# Substitutions in a minibinder against a DUF6231 family protein

The target is a DUF6231 family protein from an unclassified Salinisphaera.

Target sequence: MADAAPPPDLLDYLADNLGDPPPARILLVAEDETPLAARIRERAPDADCLTLTPAEMDDARVGEQAFDLAIVTDLLESRPTRAAAQGLGRLRDIYSHRFWLIVSPAADWTNADLIGYGLKRAGHFADWRLYRFNIHDYKDVPDWLNSRYWANPERWGQERW

Starting binder sequence: SLYEVAREMLEEEGFSEEAIERFLSHIRTDDDRVSIIQANEQKIDGKNFQIFRLRDRKNRILQTLLIDVKDGKVYAQSLDDGKIELLN

The predicted pose of the binder on its target:
């Protein structure tokens, strides 16, 4: 059964919320990375992006590389539960201390499972779930008071992540 | 549905059934293409809020709803000027 691609508005949200400045080194994990990679490269053209499938992530092809951000889809859907759990561990412990996990409606993992793994539910896009992990869950997000937001009143009171 | 998702998110944060029902009564859309995203908790005027934004397919904000973590009172933030208003 082929998984549907993540909703375009979810991908747009992630690409629009990479931070300022955007992360320098980004890991993208997807079975088909094309729509995610295109969005990320458009918003962060100077970022060094590595793209892996979930299976390639298990192969340790990245070695001990550290990334400033990982964006992960297809992991829970394409891998057996034990392999997916190991992949989440690699993300947390080796590849990046900060990542987004995109969870399709086809995934068997419940919210309780993911919270038990240390993830925080960040949002929903239709039936798709978005989770985040940051080893410093209370790290400061870009302040809505930063000079760019002050110069643009339309952004006052808008979400910061 | 959007309502069921919002209920689950609020239950995760520990809000009472009363507060959750109050919050849900102020969601103004049932369109299944509306996303809901929880923003970081913020302290405003001495109150701590969980903040939820509803967005359309182009990520434009449709509603910003805030719920006081202590008493469960629900507020809306105006899209025009950012003012926060208590809802019933």
């Amino acid at each position: 059964m082929a998984d549907a691609a993540p909703p375009p508005d979810l991908l747009d949200y992630l690409a629009d919320n990479l931070g300022d400045p955007p992360p320098a080194r980004i890991l993208l994990v997807a079975e088909d990375e094309t729509p995610l990679a295109a969005r990320i490269r458009e918003r962060a053209p100077d970022a060094d992006c590595l793209t892996l499938t979930p299976a390639e992530m298990d192969d340790a092809r990245v070695g001990e590389q550290a990334f400033d951000l990982a964006i992960v889809t297809d992991l829970l859907e394409s891998r057996p539960t034990r392999a997916a759990a190991q992949g989440l561990g690699r993300l947390r412990d080796i590849y990046s201390h900060r990542f987004w996990l995109i969870v399709s409606p086809a995934a068997d993992w419940t919210n309780a499972d993911l919270i038990g793994y240390g993830l925080k539910r960040a949002g929903h896009f239709a039936d798709w779930r978005l989770y985040r992990f940051n080893i410093h869950d209370y790290k400061d997000v870009p302040d809505w008071l930063n000079s760019r937001y002050w110069a643009n009143p339309e952004r006052w009171g808008q979400e910061r992540w | 549905s959007l309502y069921e998702v919002a209920r689950e998110m609020l239950e995760e944060e520990g809000f009472s059934e009363e507060a959750i029902e109050r919050f849900l009564s102020h969601i103004r859309t049932d369109d299944d293409r509306v996303s809901i995203i929880q923003a970081n908790e913020q302290k405003i005027d001495g109150k701590n809020f969980q903040i939820f934004r509803l967005r359309d397919r182009k990520n434009r904000i449709l509603q910003t709803l805030l719920i006081d973590v202590k008493d469960g009172k629900v507020y809306a933030q105006s899209l025009d000027d950012g003012k926060i208003e208590l809802l019933n």

All structures and all changes in binding described here are computed, not measured.

## Trial 1: p.Val5Tyr + p.Ile37Phe

The calculation disfavors p.Val5Tyr + p.Ile37Phe relative to the starting design. Binder Val5, in the first helix, originally rests against target His124, while Ile37, in the first strand, packs against target Tyr13 and Phe125. The variant cannot be placed reliably on the target. Aromatic rings may be too bulky for these sites, although either substitution could be responsible.

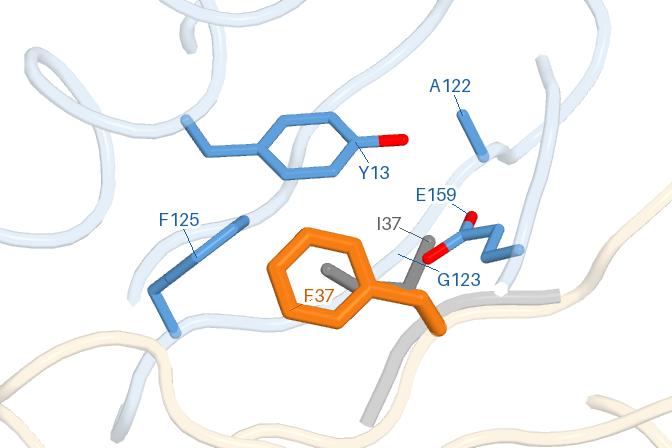
p.Ile37Phe is overlaid on the earlier pose near target Tyr13 and Phe125, with the old side chain gray, the new one orange and target residues blue. Dashes in these pictures mark polar contacts in a single prediction; the text counts only contacts that most of the models share.

## Trial 2: p.Met9Ile + p.Ala39Met

The pair p.Met9Ile + p.Ala39Met is disfavored against the starting design. Met9, in the binder's first helix, lies against target Arg121 and His124, whereas Ala39 sits in a loop without a lasting contact. No dependable pose emerges. Shorter, branched isoleucine may fail to reproduce the reach of methionine, but its effect cannot be separated from the added bulk at position 39.

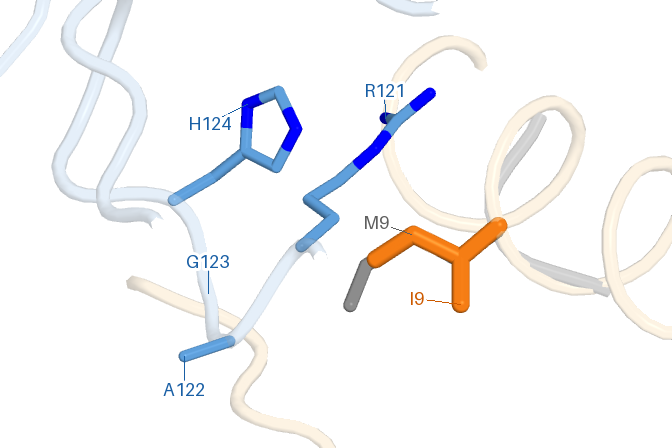
p.Met9Ile is overlaid on the earlier pose beside target Arg121 and His124.

## Trial 3: p.Glu12Asp + p.Ile37Leu

With p.Glu12Asp + p.Ile37Leu, the calculation again favors the starting design. Binder Glu12, in the first helix, hydrogen bonds to target Asn111, packs against Ile115 and forms a salt bridge with Arg121. Aspartate keeps the charge on a shorter side chain, and leucine alters the branching of the residue that faces target Tyr13 and Phe125. Both changes are conservative, yet the variant's placement is uncertain, and the cause is unresolved.

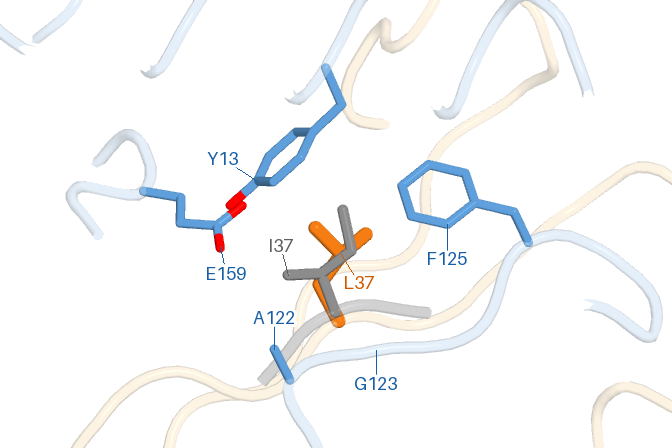
p.Ile37Leu is overlaid on the earlier pose near target Tyr13 and Phe125.

## Trial 4: p.Ile36Pro + p.Ile37Leu

Combining p.Ile36Pro + p.Ile37Leu is also disfavored. In the starting binder, the backbone of Ile36 hydrogen bonds to that of target His124, helping to pair two strands across the interface. Proline has no amide hydrogen and fits poorly into such pairings. This could explain why no reliable complex is predicted, though Leu37 may also disturb the neighboring packing.

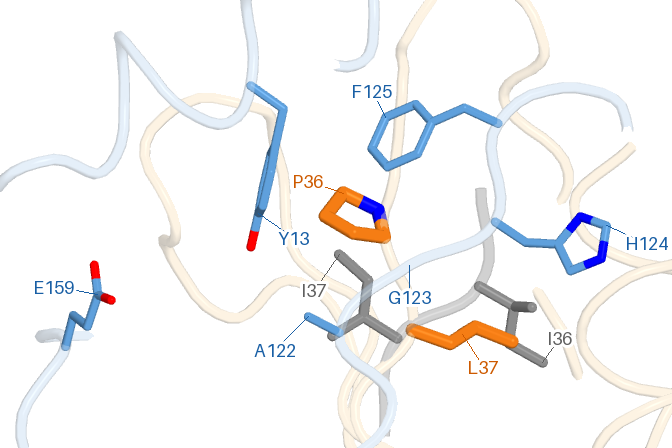
p.Ile36Pro + p.Ile37Leu is shown with target Tyr13, His124 and Phe125.

## Trial 5: p.Glu12Leu + p.Arg33Met

The calculation disfavors p.Glu12Leu + p.Arg33Met. Leucine at binder position 12 could still pack against target Ile115, but it offers nothing polar to Asn111 or Arg121. Binder Arg33 is a loop residue with no persistent partner on the target. Loss of the carboxylate is therefore a plausible cause, although the variant's pose is too uncertain to confirm it.

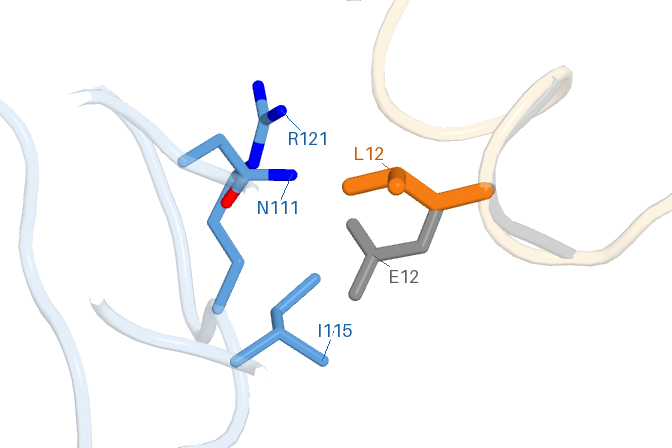
p.Glu12Leu is overlaid on the earlier pose beside target Asn111, Ile115 and Arg121.

## Trial 6: p.Val5Asn + p.Ile37Asn

The variant p.Val5Asn + p.Ile37Asn is disfavored compared with the starting design. It puts polar amides where nonpolar binder side chains meet target His124, Tyr13 and Phe125, and it yields no trustworthy pose. Covering an amide is costly unless it finds hydrogen bond partners. Together with trial 1, this suggests that at least one of these positions needs a modestly sized aliphatic residue.

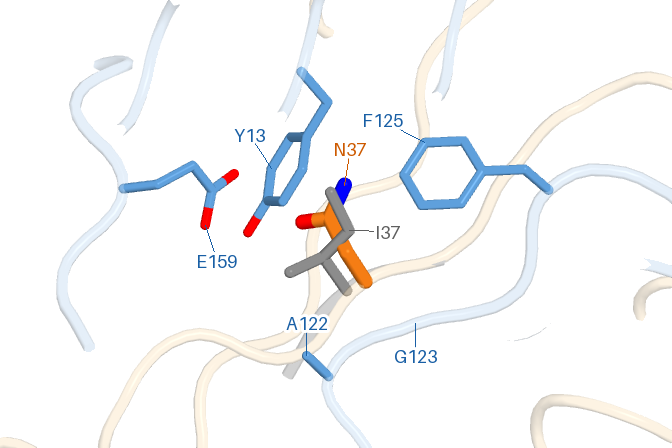
p.Ile37Asn is shown near target Tyr13 and Phe125.

## Trial 7: p.Glu8Leu + p.Glu12Ile

The starting design is favored over p.Glu8Leu + p.Glu12Ile. Binder Glu8 and Glu12 lie one helical turn apart, and each forms a salt bridge with target Arg121. Their hydrophobic replacements can neither balance that charge nor hydrogen bond to target Asn111, which may be why the binder's position on the target becomes unclear.

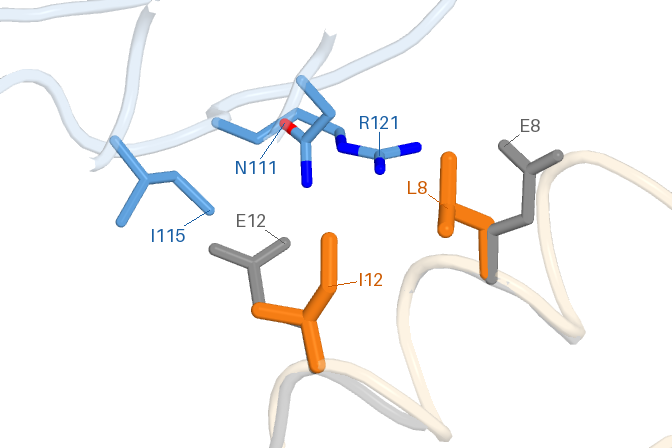
p.Glu8Leu + p.Glu12Ile is overlaid on the earlier pose beside target Asn111, Ile115 and Arg121.

## Trial 8: p.Glu8Asp + p.Glu12Tyr

For p.Glu8Asp + p.Glu12Tyr, the calculation is unfavorable, and the starting design remains the best design so far. Binder position 8 keeps its charge with less reach toward target Arg121, while position 12 trades its carboxylate for a large neutral ring. The complex is not modelled with confidence. Simply retaining an acid on this helix face appears insufficient.

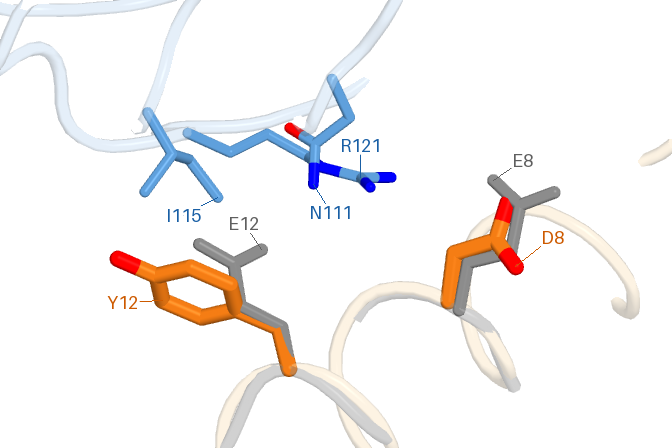
p.Glu8Asp + p.Glu12Tyr is overlaid on the earlier pose beside target Asn111, Ile115 and Arg121.

## Trial 9: p.Glu41Arg

The substitution p.Glu41Arg is strongly favored by the calculation and is carried forward. Neither glutamate nor arginine at this binder loop position holds a stable contact with the target, but the pose shifts. Binder Gln38, in the first strand, gains a hydrogen bond to the backbone of target Arg121 and packs against Ala122. Binder Arg55, in the third strand, now rests against target Tyr13.

The benefit thus appears indirect. Reversing the charge may alter the loop's conformation or its longer-range electrostatics, but the contacts do not reveal the mechanism.

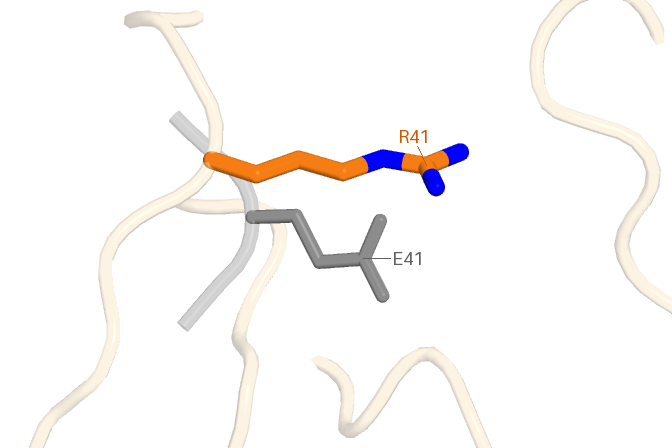
p.Glu41Arg is shown with no target residue close enough to be drawn.

## Trial 10: p.Ala39Pro

Added to the Arg41 design, p.Ala39Pro is strongly disfavored. Binder Ala39 only grazes target Arg132, and proline keeps no regular contact. As the pose moves, binder Gln38 loses its hydrogen bond to the backbone of target Arg121 and its packing against Ala122, and binder Glu12 loses its packing against target Ile115. Binder Met9 gains contact with target Gly123, apparently too little to compensate. Proline probably constrains the backbone just beyond the paired strand, so even a peripheral residue can affect the wider interface.

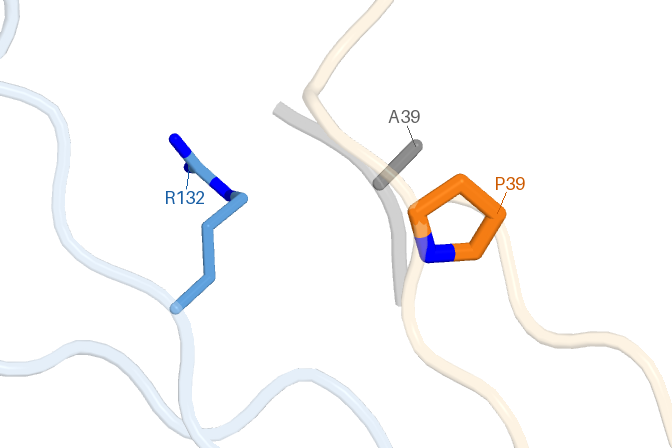
p.Ala39Pro is shown near target Arg132.

## Trial 11: p.Met9Ser + p.Thr64Lys

The calculation strongly disfavors p.Met9Ser + p.Thr64Lys relative to the Arg41 design. Serine removes most of the nonpolar side chain that binder Met9 lays against target Arg121. Thr64, in the binder's fourth strand, has no consistent target contact and becomes a long, charged lysine. No credible pose is found. As in trial 2, the result is compatible with a need for methionine at position 9 but does not isolate it.

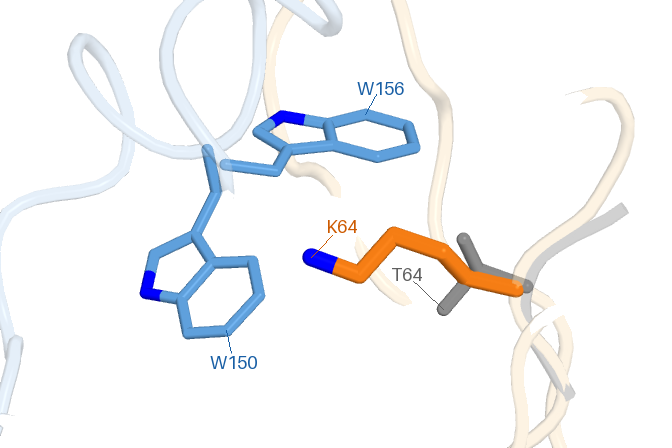
p.Thr64Lys is overlaid on the earlier pose near target Trp150 and Trp156.

## Trial 12: p.Glu12Asp + p.Asp80Lys

The pair p.Glu12Asp + p.Asp80Lys is favored, and both substitutions join Arg41 in the best design so far. Binder Asp12 retains the hydrogen bond to target Asn111 and the packing against Ile115 but loses the salt bridge with Arg121. Binder Met9 gains packing against target Gly123. Position 80, in a binder loop, has no sustained contact before or after.

These contacts do not clearly explain the gain, and neither substitution can be credited alone. Because Asp12 is tolerated here, the outcome of trial 3 may reflect Leu37 or the different sequence background.

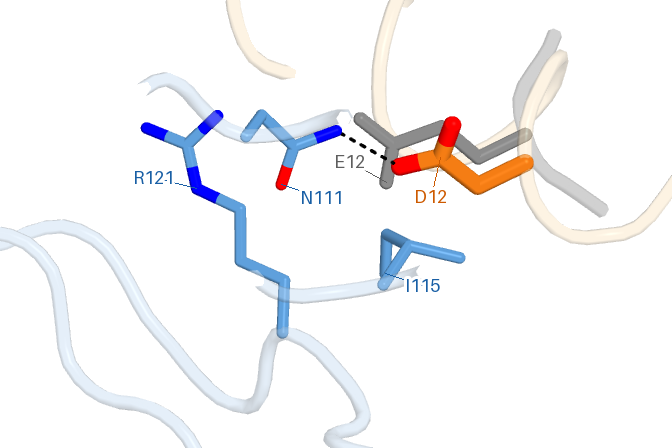
p.Glu12Asp is shown with target Asn111, Ile115 and Arg121.

## Trial 13: p.Arg55Pro

On its own, p.Arg55Pro is strongly disfavored against the best design so far. Binder Arg55 now touches target Tyr13 only lightly, yet the proline variant has no well-defined pose. So marginal a contact seems unlikely to explain the whole penalty. Proline may instead disrupt backbone hydrogen bonding in the binder's third strand and distort the sheet presented to the target.

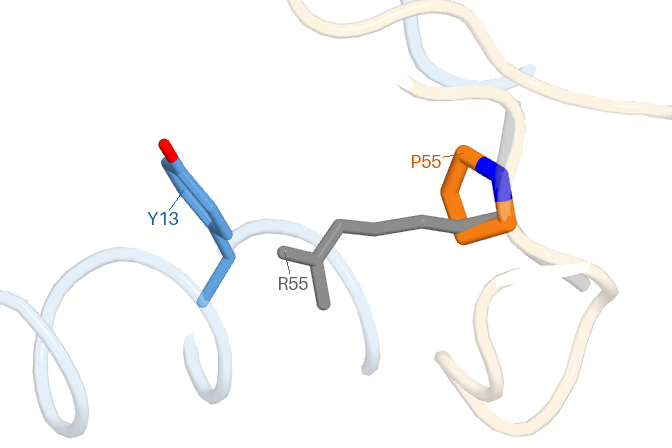
p.Arg55Pro is overlaid on the earlier pose near target Tyr13.

## Trial 14: p.Asp56Lys + p.Arg57His

The calculation favors the best design so far over p.Asp56Lys + p.Arg57His. Both original binder loop residues lie at the edge of contact with target Asp9. His57 keeps that faint contact, Lys56 does not, and the pose changes. Binder Asn59 exchanges its hydrogen bond to the backbone of target Asp9 for one to target Asp16. Adding a lysine near an acidic residue brings no salt bridge here, and the original loop arrangement seems to fit better.

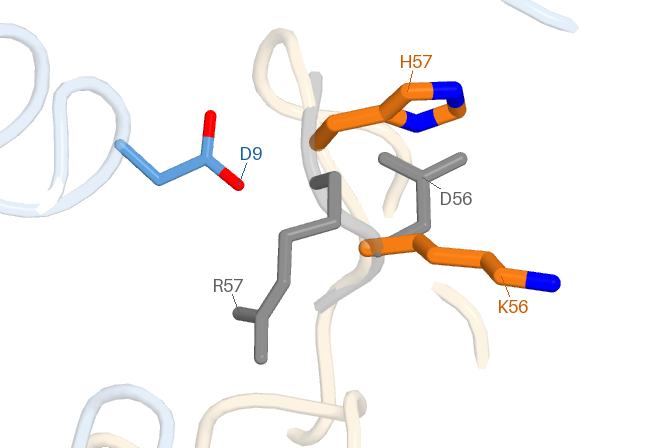
p.Asp56Lys + p.Arg57His is shown near target Asp9, with the old binder overlaid on the new pose.

## Trial 15: p.Glu8Leu + p.Arg55Met

Introducing p.Glu8Leu + p.Arg55Met is strongly disfavored by the calculation. In the best design so far, binder Glu8 forms a salt bridge with target Arg121 and both hydrogen bonds to and packs against Asn111. Leucine cannot make the polar interactions, and methionine removes the binder's charge near target Tyr13. The variant is not placed reliably. Losing Glu8 may be especially costly while Asp12 makes no salt bridge with Arg121, though Met55 could contribute.

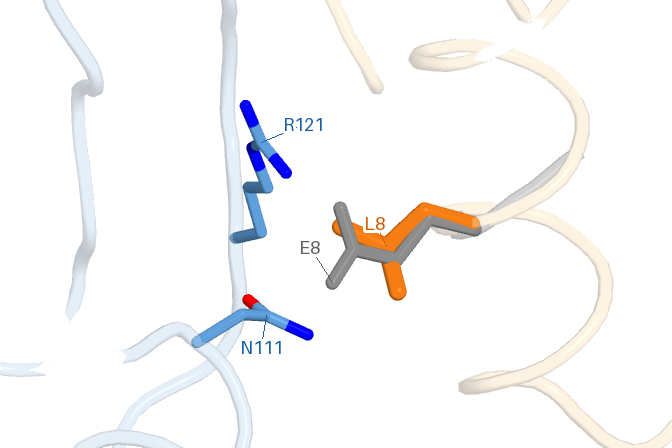
p.Glu8Leu is overlaid on the earlier pose beside target Asn111 and Arg121.

## Trial 16: p.Asp32Tyr + p.Gln38His

The variant p.Asp32Tyr + p.Gln38His is disfavored relative to the best design so far. Binder loop position 32 merely brushes target Ala126 with either side chain. Binder His38 preserves the backbone pairing with target Ala122 and gains a hydrogen bond from its backbone to target Arg132. It loses the glutamine's packing against Ala122 and its hydrogen bond to the Arg121 backbone. The rigid ring may suit this site poorly, but an effect of Tyr32 is not excluded.

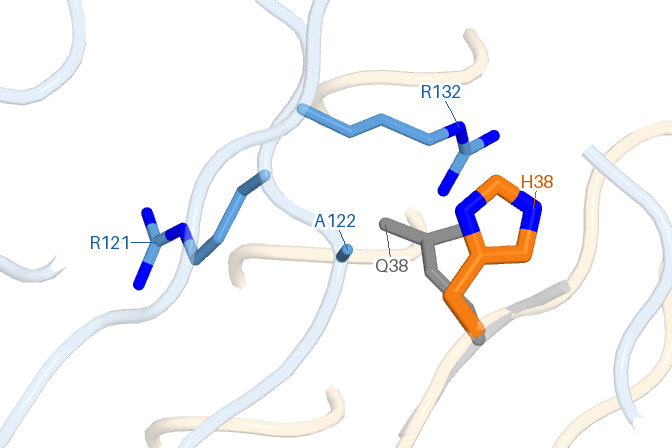
p.Gln38His is shown with target Arg121, Ala122 and Arg132, with the old binder overlaid on the new pose.

## Trial 17: p.Ser35Ala + p.Gln38Ala

The calculation favors p.Ser35Ala + p.Gln38Ala, and both substitutions are kept. In the binder's first strand, Ala35 packs against target Phe125 as serine did, without a hydroxyl to satisfy. Ala38 maintains the backbone pairing with target Ala122 but gives up the same glutamine contacts as His38, so those contacts appear dispensable. Elsewhere, binder Asp12 gains a salt bridge with target Arg121, and binder Met9 loses its packing against target Gly123. Smaller side chains may let the strand and helix settle more favorably, although the two contributions are not separated.

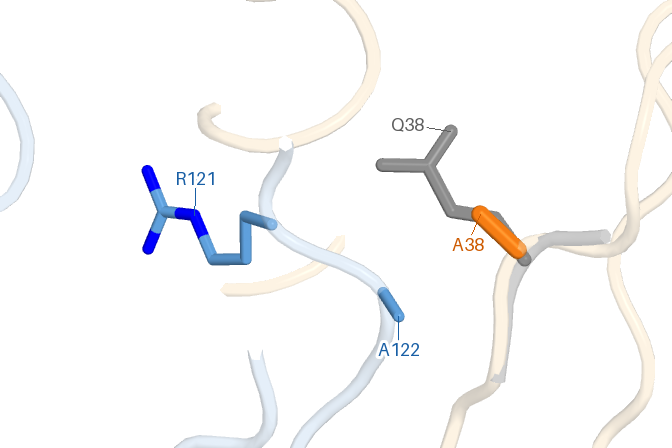
p.Gln38Ala is shown with target Arg121 and Ala122, with the old binder overlaid on the new pose.

## Final design

The best design overall carries p.Glu12Asp + p.Ser35Ala + p.Gln38Ala + p.Glu41Arg + p.Asp80Lys. It is strongly favored over the starting design by the calculation, and its interface is predicted with confidence.

Final binder sequence: SLYEVAREMLEDEGFSEEAIERFLSHIRTDDDRVAIIAANRQKIDGKNFQIFRLRDRKNRILQTLLIDVKDGKVYAQSLKDGKIELLN

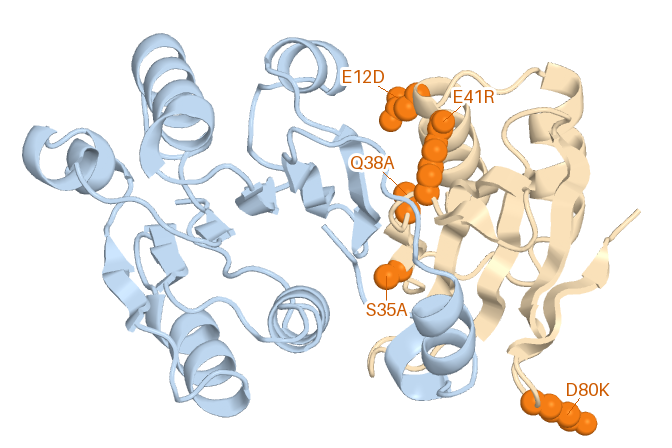
The whole final complex is shown with the target pale blue, the binder pale orange and the side chains that differ from the start as orange spheres.

## What the target wants from a binder

The predictions favor a binder strand that pairs with the target's, through the backbones of binder positions 36 and 38 and target His124 and Ala122. Nonpolar side chains accompany this pairing: binder Ala35 meets target Phe125, and Ile37 meets Tyr13 and Phe125. Alanine suffices at position 38. Every variant replacing Ile37 is disfavored, though always with a second substitution.

On the first helix, the predictions favor acidic Glu8 and Asp12 facing target Arg121, with Asp12 also hydrogen bonding to Asn111. Nonpolar Val5 and Met9 cover target His124, and binder Glu13 pairs with target Lys120.

Around this core, binder Asn40 hydrogen bonds to target Arg132, and the Lys43 backbone to target Asn146. Binder Ile44 and Gln77 pack against target Trp150, and Arg55 and Asn59 against target Tyr13. Binder Arg57 forms a salt bridge with target Asp9, whose backbone bonds to Asn59. Arginine is strongly favored over glutamate at binder position 41, apparently indirectly and despite lying near the like charge of target Lys120 in the final model.

The predictions argue against proline in or beside the binder's interface strands, uncharged replacements at positions 8 and 12, and departures from the nonpolar residues at positions 5, 9 and 37. Of these, only the prolines at positions 39 and 55 are tested as single substitutions.